# Designing a nanobody against ribosomal protein bL21

The target is bL21, a protein of the bacterial large ribosomal subunit.

Target sequence: MYAVIESGGKQHRVVEGETLKLEKIDVPTGGSIEFDRVLLIGGDSVKIGTPLVAGGKVTAEVVAHGRHGKIKIVKFNRRKHYRRETGHRQWYTEVKITGITA

Starting nanobody: QVQLVESGGGLVQPGGSLRLSCAASGFTFDDLMNYWVRQAPGKGPEWLSHMEPNSDNSKYTDSVKGRFTISRDNAKNTLYLQMNSLKPDDTAVYYCVAINLGEPVEIYWGQGTQVTVSS

Modelled complex:
């Protein structure tokens, strides 16, 4: 069973027990998160949202917060303003999916 | 441009049969998840059946199992729903849906075809 959630303006396909990195969420490590923007729940049976699945929820636990590592996005003129500004690198929240509820 | 076009709906008596077709352009059905979904008046959408990419495997919700058959003709890029032993409770708008489970997830809906089962 899997779900598609919307978080940080992006869609993520998730399964229970998976860890994934999301846009920063202001919840301390070990805290719980409930995602209520569920677009799809799939598996042996399927629920499809129009746009959201009614009663759809995905629960998760915050594992860590961090910054994206040495991976650089090559952009036009990026070295002009941002080459040394560590505070401008994207923060992420790593979560473990604990449950998918239809 | 991605497009899904359903056809084959109409009025049928209880116990009758209909075959719905869904022609796709702008993508290949065999590459995506393929679904039939219906929505009856005053109810939320109900998943009926699906086929997975690159597979003949199909799944059905309990209420249509044994009566409805999903199939795919890759040469015609067309998805079908054969509906037998139709009941008044099957009256709904039937939608063809294709889903790319990539990143980002993309969901394509047809415009729907009306099926009415009535004496």
């Amino acid at each position: 069973m899997y779900a598609v959630i919307e978080s940080g303006g992006k869609q993520h396909r998730v399964v229970e027990g998976e860890t994934l990195k999301l846009e920063k969420i202001d919840v301390p490590t070990g805290g719980s998160i409930e995602f209520d923007r569920v677009l799809l729940i799939g598996g042996d049976s399927v629920k499809i949202g129009t746009p959201l699945v009614a009663g759809g929820k995905v629960t998760a636990e915050v594992v860590a917060h961090g910054r994206h590592g040495k991976i650089k996005i090559v952009k036009f003129n990026r070295r002009k303003h941002y080459r040394r500004e560590t505070g401008h690198r994207q923060w992420y929240t790593e979560v473990k999916i604990t449950g998918i509820t239809a | 441009q991605v497009q899904l076009v359903e056809s084959g709906g109409g009025l049928v008596q209880p116990g009758g049969s209909l075959r719905l077709s869904c022609a796709a352009s702008g993508f290949t059905f065999d590459d995506l998840m393929n679904y039939w979904v219906r929505q009856a008046p005053g109810k939320g959408p109900e998943w009926l059946s699906h086929m997975e990419p690159n597979s003949d495997n199909s799944k059905y919700t309990d209420s249509v199992k044994g009566r409805f058959t999903i199939s795919r003709d890759n040469a015609k890029n067309t998805l079908y729903l054969q509906m037998n032993s139709l009941k008044p409770d099957d009256t709904a708008v039937y939608y063809c849906v294709a889903i790319n489970l990539g990143e980002p997830v993309e969901i394509y809906w047809g415009q729907g075809t009306q099926v009415t089962v009535s004496s």

The site takes in the target's strand residues Tyr2, Val4, Gln11, His12, Arg13, Leu39, Leu40, Val46 and Ile48, along with its loop residues Gly43, Asp44, Ser45, Gly49 and Thr50. Numbering runs sequentially along each chain, with no antibody scheme applied.

Every structure and binding outcome here comes from computation, with nothing measured at the bench. All substitutions are in the nanobody, and each mutant is built on and compared with the current lead, the best design so far. At first that is the starting nanobody, which has no reliable modelled placement on the target.

1. Should we expect p.Leu101Trp to boost binding? Prediction: yes, a boost is likely. With leucine at this CDR3 position there is no dependable pose to inspect. With tryptophan the nanobody settles into place, and the new ring lies against the target's Tyr2, Val4 and Arg13. A broad aromatic surface plausibly helps at this stage by covering nonpolar atoms on several neighbors at once. This mutant becomes the current lead.

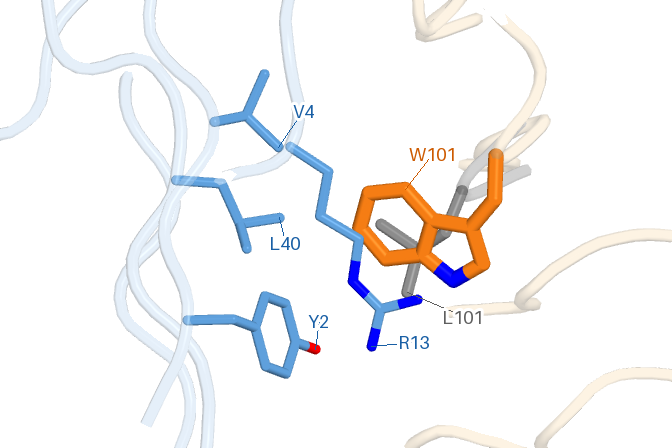
The p.Leu101Trp substitution beside target Tyr2, Val4, Arg13 and Leu40, with the old side chain gray, the new one orange and target residues blue. Only one of the repeated predictions is pictured each time, with dashes for its possible hydrogen bonds; the text counts only contacts that most of the models share.

2. What is the call on p.Tyr35Arg: keep, cut or indifferent? Prediction: cut; binding worsens sharply. In the current lead, Tyr35 of CDR1 rests against the target's Val46, whereas the arginine mutant cannot be placed with confidence. A flexible, charged side chain is probably a poor stand-in for a flat ring beside a hydrophobic valine.

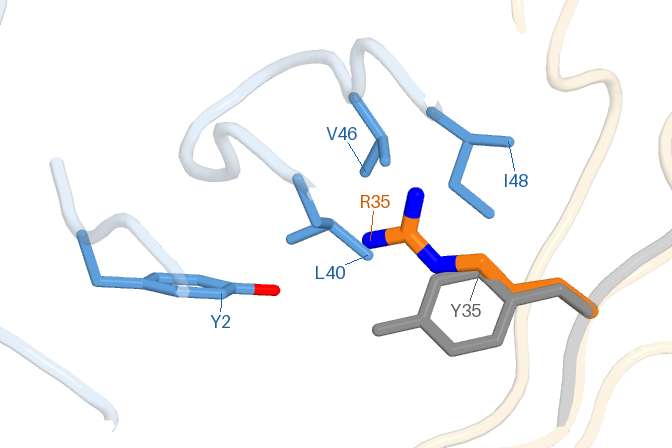
The p.Tyr35Arg mutant laid onto the earlier design's pose, with target Tyr2, Leu40, Val46 and Ile48.

3. After p.Glu103Gly, does the nanobody bind more or less avidly? Prediction: less avidly, so the current lead stays. Glu103 in CDR3 hydrogen-bonds to the target's His12, while glycine makes no lasting contact. The backbone hydrogen bond between nanobody Val105 and target Gln11 also disappears. Glycine allows extra backbone freedom, so the cost may come from a looser loop as well as the missing side chain.

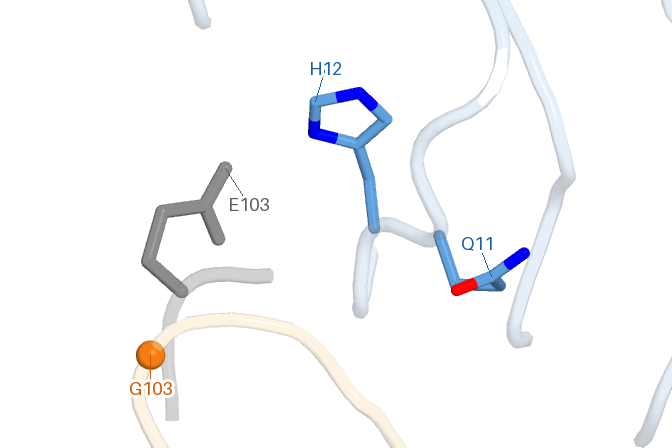
Position 103 in p.Glu103Gly, shown with target Gln11 and His12.

4. Is p.Glu103Asp likely to boost binding? Prediction: no, expect essentially no change. Aspartate keeps the negative charge but is one carbon shorter, and it only grazes the target's His12 where glutamate makes a hydrogen bond. That bond therefore looks dispensable, and the glycine penalty more likely reflects flexibility or lost charge. The current lead keeps Glu103.

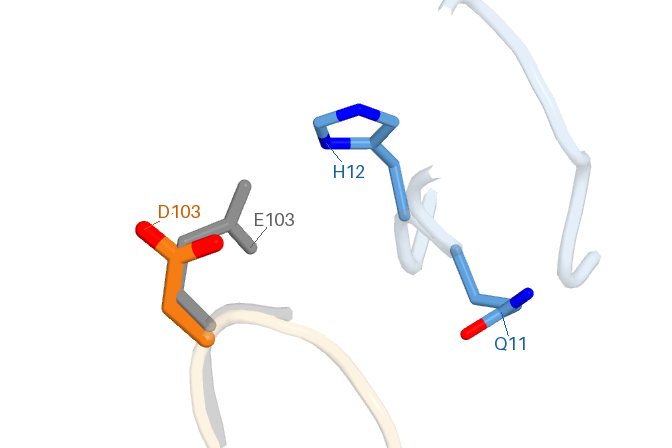
Target Gln11 and His12 alongside the p.Glu103Asp substitution.

5. Keep, cut or indifferent on p.Tyr35Gln + p.Ile99Arg + p.Ile107Leu? Prediction: cut; binding falls steeply. In the current lead, Tyr35 meets the target's Val46, and in CDR3, Ile99 brushes target Leu40 while Ile107 sits against target Leu39. The mutant has no dependable pose. Putting polar and charged groups by these greasy residues is a plausible cause, but the three substitutions cannot be judged separately.

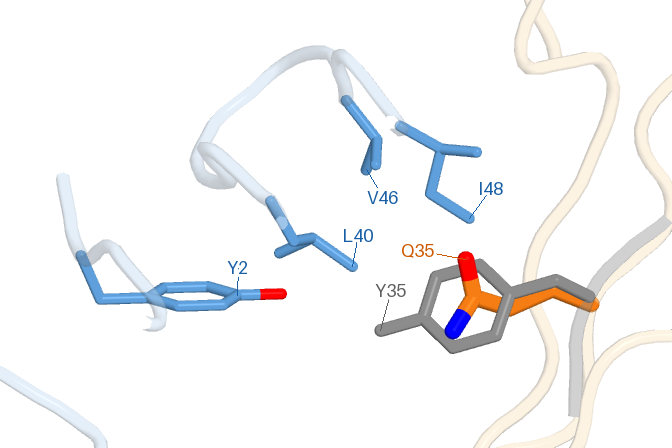
The p.Tyr35Gln substitution, with the mutant overlaid on the earlier design's pose, near target Tyr2, Leu40, Val46 and Ile48.

6. Does p.Tyr35Ile + p.His50Asn + p.Val105Asn make the nanobody bind more or less avidly? Prediction: far less avidly, and the mutant is dropped. Beforehand, Tyr35 and, faintly, His50 of CDR2 touch the target's Val46. Val105 in CDR3 nestles among target Val4, Gln11, His12 and Arg13, with its backbone bonded to Gln11. Afterward the placement is uncertain. Losing either the ring at 35 or the nonpolar valine could be responsible.

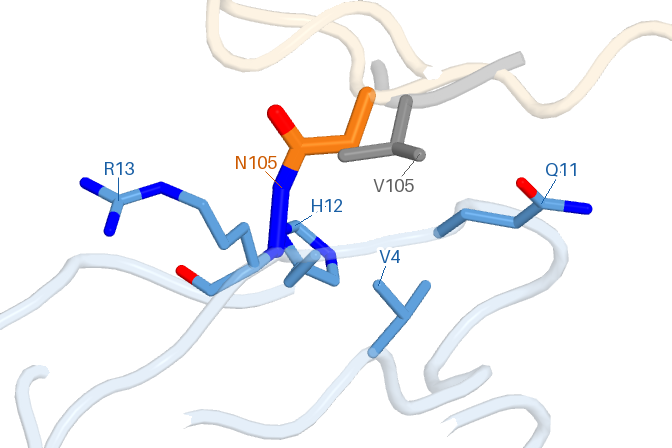
The p.Val105Asn substitution among target Val4, Gln11, His12 and Arg13.

7. Should we expect a boost from p.Tyr35His + p.Lys59Arg + p.Ile107Val? Prediction: no, expect a large decline, leaving the current lead in place. Besides Tyr35 on target Val46 and Ile107 on target Leu39, this alters Lys59 of CDR2, which skims target Gly43 and Asp44. Each swap looks modest, keeping a ring, a positive charge or a branched hydrocarbon. Together they leave no trustworthy pose, and the blame cannot be apportioned.

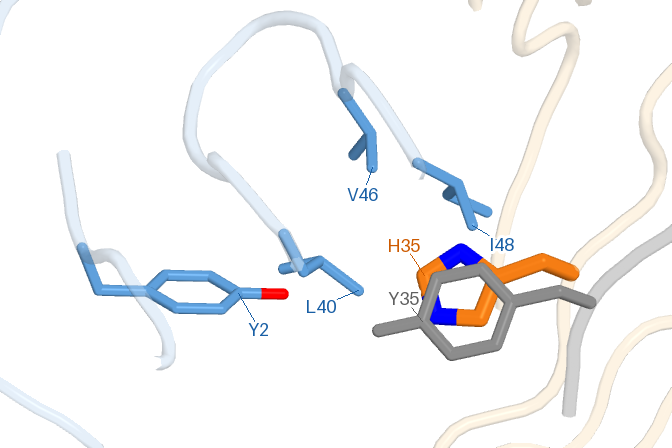
A close-up of p.Tyr35His with target Tyr2, Leu40, Val46 and Ile48.

8. What is the call on p.Tyr35Lys: keep, cut or indifferent? Prediction: cut; binding worsens greatly. Tyrosine's contact with the target's Val46 gives way to a model with no settled placement. Lysine has a hydrocarbon stem, but like arginine it lacks a ring and ends in a charge that is costly to bury, which may explain their similar results.

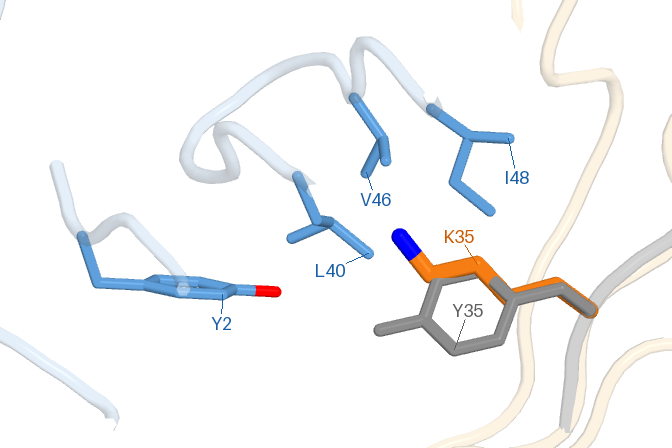
The p.Tyr35Lys mutant superimposed on the earlier design's pose, with target Tyr2, Leu40, Val46 and Ile48.

9. After p.Tyr35Asn + p.Val97Ile + p.Trp101Arg, is binding more or less avid? Prediction: much less avid, so none of these carries forward. The mutant gives up both the ring against target Val46 and the ring against target Tyr2, Val4 and Arg13. It also enlarges Val97 of CDR3, which lightly touches target Ile48. No reliable pose remains. Lost aromatic packing could account for that, as could a new positive charge near target Arg13.

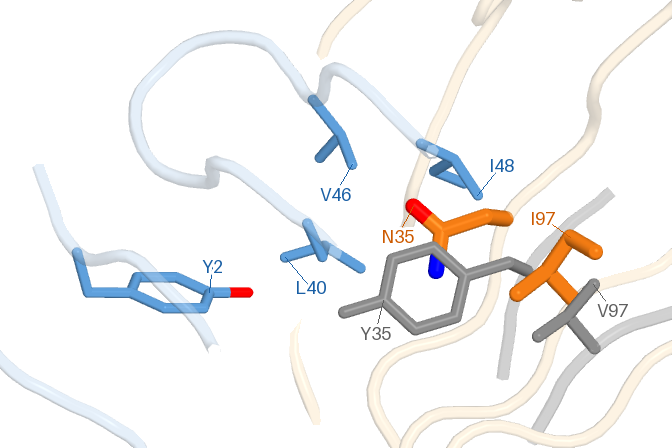
The p.Tyr35Asn and p.Val97Ile substitutions with target Tyr2, Leu40, Val46 and Ile48.

10. Is p.Tyr35Pro likely to strengthen binding? Prediction: no, expect a decline, and Tyr35 stays. The packing against target Val46 again gives way to an uncertain placement. Proline is uncharged, so charge alone cannot explain the losses at this position. The common thread is the missing tyrosine, though proline may also strain the local backbone.

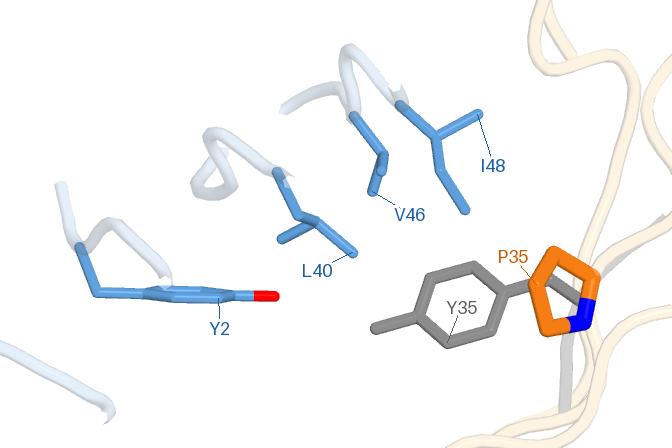
Position 35 in p.Tyr35Pro, near target Tyr2, Leu40, Val46 and Ile48.

11. Keep, cut or indifferent on p.Val97Ile + p.Trp101Ile + p.Ile107Leu? Prediction: cut; binding drops a long way. The original side chains meet target Ile48 (Val97), target Tyr2, Val4 and Arg13 (Trp101), and target Leu39 (Ile107). All the replacements are hydrophobic, yet the mutant finds no convincing pose, even with Tyr35 intact. Shape evidently matters as well as greasiness, although no single substitution is isolated.

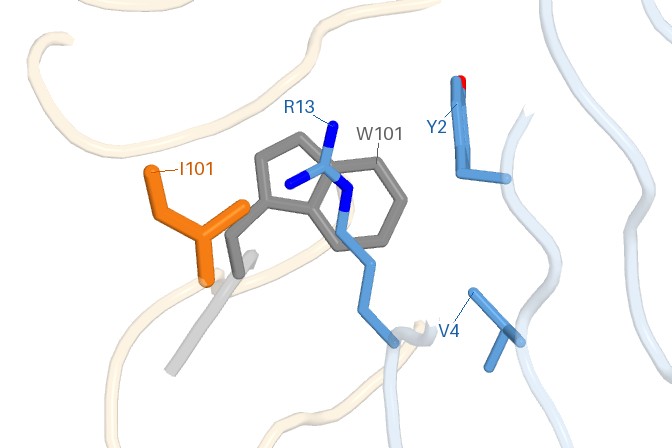
The p.Trp101Ile substitution beside target Tyr2, Val4 and Arg13.

12. With p.Ile99Leu, does the nanobody bind more or less avidly? Prediction: more avidly. Ile99 only brushes the target's Leu40, whereas Leu99 packs against target Val4, and nanobody Ile107 now reaches target Leu40. In exchange, Trp101 leaves target Val4, and the hydrogen bonds from Glu103 to target His12 and from Val105 to target Gln11 are lost. Moving the side chain's branch point seems to allow a hydrophobic fit that outweighs those losses. This mutant becomes the current lead.

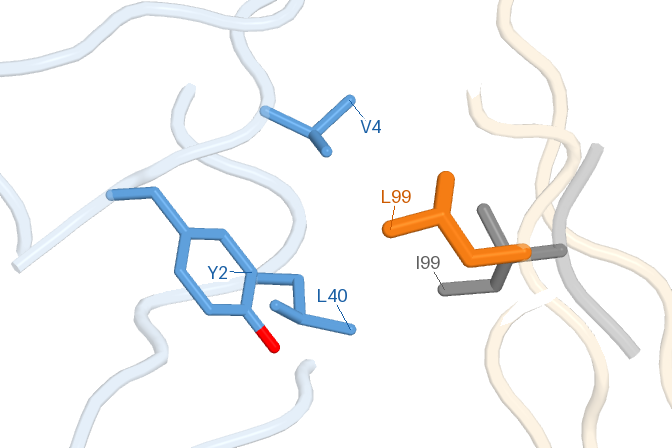
The p.Ile99Leu substitution with target Tyr2, Val4 and Leu40.

13. Should we expect p.Met33Glu + p.Glu106Arg + p.Ile107Leu to boost binding? Prediction: yes, a large boost is likely. In CDR1, Met33's faint touch on the target's Tyr2 becomes a hydrogen bond from Glu33, whose carboxylate suits a tyrosine hydroxyl. In CDR3, Arg106 lies against target Gln11, which Glu106 only skims. Ile107 contacts target Val4, Leu39 and Leu40; Leu107 keeps Leu40 and adds a backbone hydrogen bond to target Gln11. Elsewhere, nanobody Pro45 gains target Gly49 and Leu99 gains target Arg13, while Trp101 lets go of target Tyr2, and Val105 of target Val4 and Gln11. The credit belongs to the set, especially as Leu107 also appears in the weaker mutants 5 and 11. All three pass into the current lead.

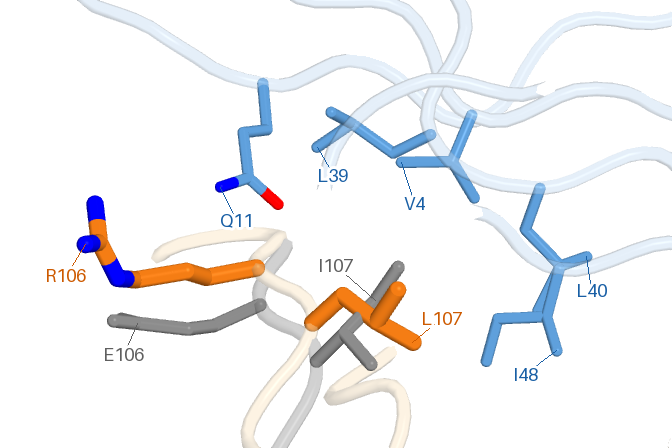
The p.Ile107Leu and p.Glu106Arg substitutions with target Val4, Gln11, Leu39, Leu40 and Ile48.

14. What is the call on p.Phe29Leu: keep, cut or indifferent? Prediction: cut; binding worsens sharply. Neither residue at this CDR1 position makes lasting contact with the target. Even so, Glu33 loses its hydrogen bond to target Tyr2, and Arg106 loses its contact with target Gln11, which Val105 picks up. Phenylalanine may brace CDR1 from within, so that a smaller side chain disturbs the interface indirectly.

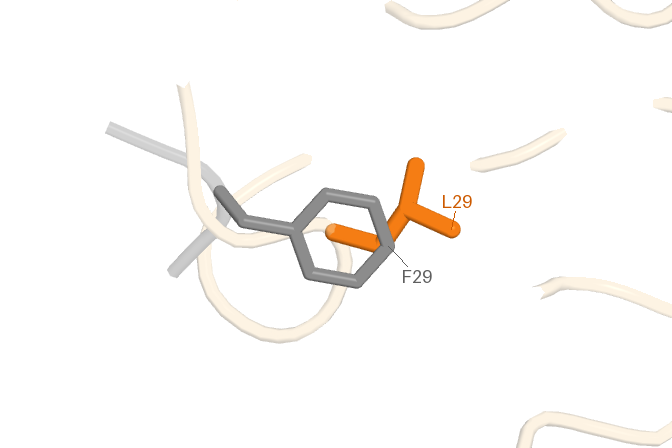
A close-up of p.Phe29Leu, with no target residue near enough to draw.

15. After p.Trp101Leu, is binding more or less avid? Prediction: apparently neither; it looks about the same. Trp101 by now packs only against the target's Arg13, which leucine just grazes. This reverses the substitution that helps in mutant 1, suggesting that the large ring matters less once other residues engage target Tyr2 and Val4. The current lead retains tryptophan.

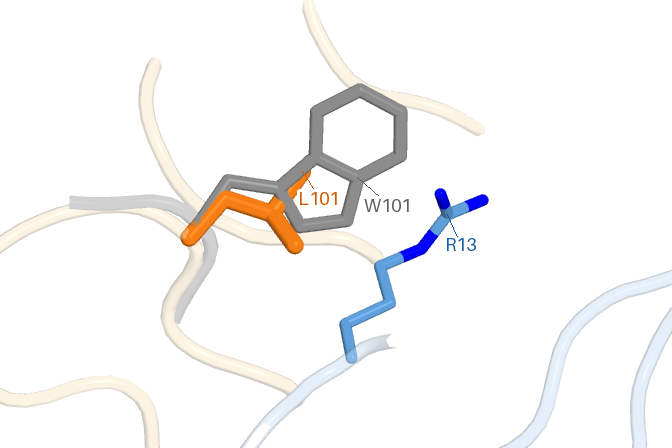
The p.Trp101Leu substitution next to target Arg13.

16. Is p.Asn100Tyr likely to boost binding? Prediction: no, expect a decline, so Asn100 stays. Neither side chain at this CDR3 position steadily touches the target. Nanobody Val105 gains contact with target Gln11, while nanobody Pro45 loses target Gly49. The bulkier ring may shift the loop, but these contacts do not clearly explain the result.

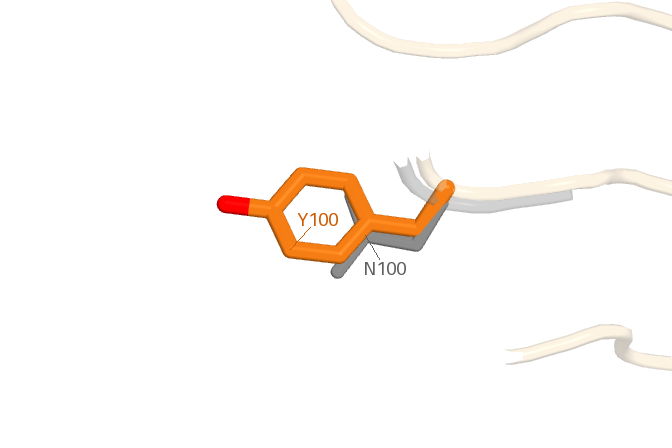
A close-up of p.Asn100Tyr, where no target residue lies within drawing range.

17. Keep, cut or indifferent on p.Asn34Met? Prediction: indifferent; binding is roughly flat. Although this CDR1 position lies between Glu33 and Tyr35, neither asparagine nor methionine holds a contact with the target. The added hydrophobic surface seems to have no partner there, and the substitution is not carried forward.

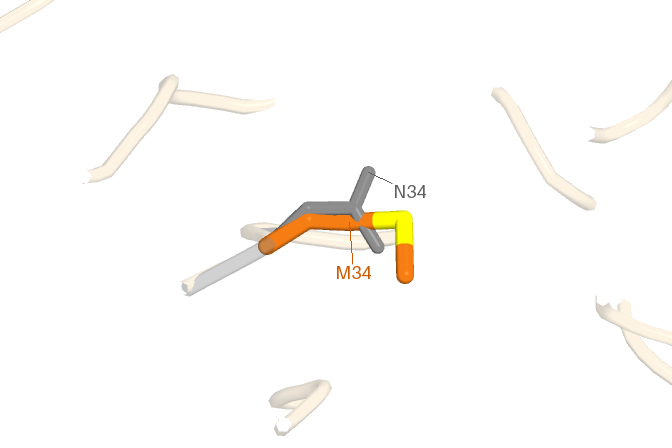
A close-up of p.Asn34Met, with no target residue close enough to show.

The best design overall is mutant 13, which carries p.Met33Glu + p.Ile99Leu + p.Trp101's introduction (p.Leu101Trp) + p.Glu106Arg + p.Ile107Leu. It has a confidently modelled interface and is predicted to bind far better than the starting nanobody.

Final sequence: QVQLVESGGGLVQPGGSLRLSCAASGFTFDDLENYWVRQAPGKGPEWLSHMEPNSDNSKYTDSVKGRFTISRDNAKNTLYLQMNSLKPDDTAVYYCVALNWGEPVRLYWGQGTQVTVSS

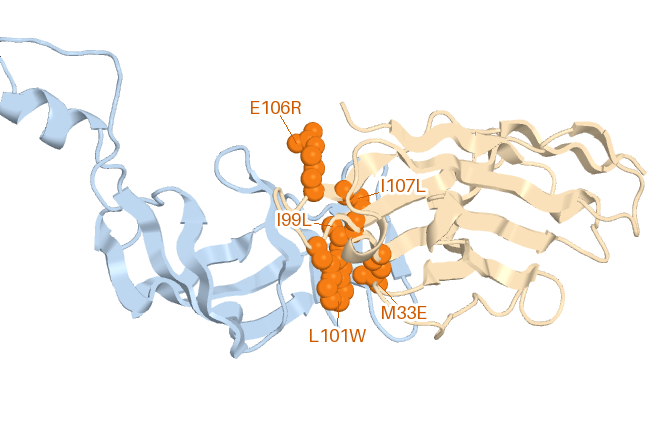
The whole final complex, with the target pale blue, the nanobody pale orange and side chains that differ from the start as orange spheres.

So what does bL21 want from a binder? The predictions favor broad nonpolar cover for the target's Leu40, Val46 and Ile48. In the final model, nanobody Tyr35 packs against target Leu40 and Val46 and hydrogen-bonds to target Tyr2. Nanobody Trp47 and His50 also meet target Val46, while Val37, Pro45, Val97 and Trp109 gather around target Ile48. Much of this cover comes from the framework, whose Pro45, Trp47 and Trp109 also reach the target's loops.

Along the target's N-terminal strands, the predictions favor leucine at nanobody position 99, against target Val4 and Arg13. They also favor Glu33, Arg106 and Leu107 as a group, offering an acceptor to target Tyr2 and both a long side chain and a backbone partner to target Gln11. Nanobody Val105 rests on target His12. Tryptophan at 101 helps early, but leucine does about as well in the final setting.

The predictions argue against replacing nanobody Tyr35, since every mutant lacking it fares worse. They also disfavor glycine at 103, leucine at 29 and tyrosine at 100, the last two despite having no steady contact with the target.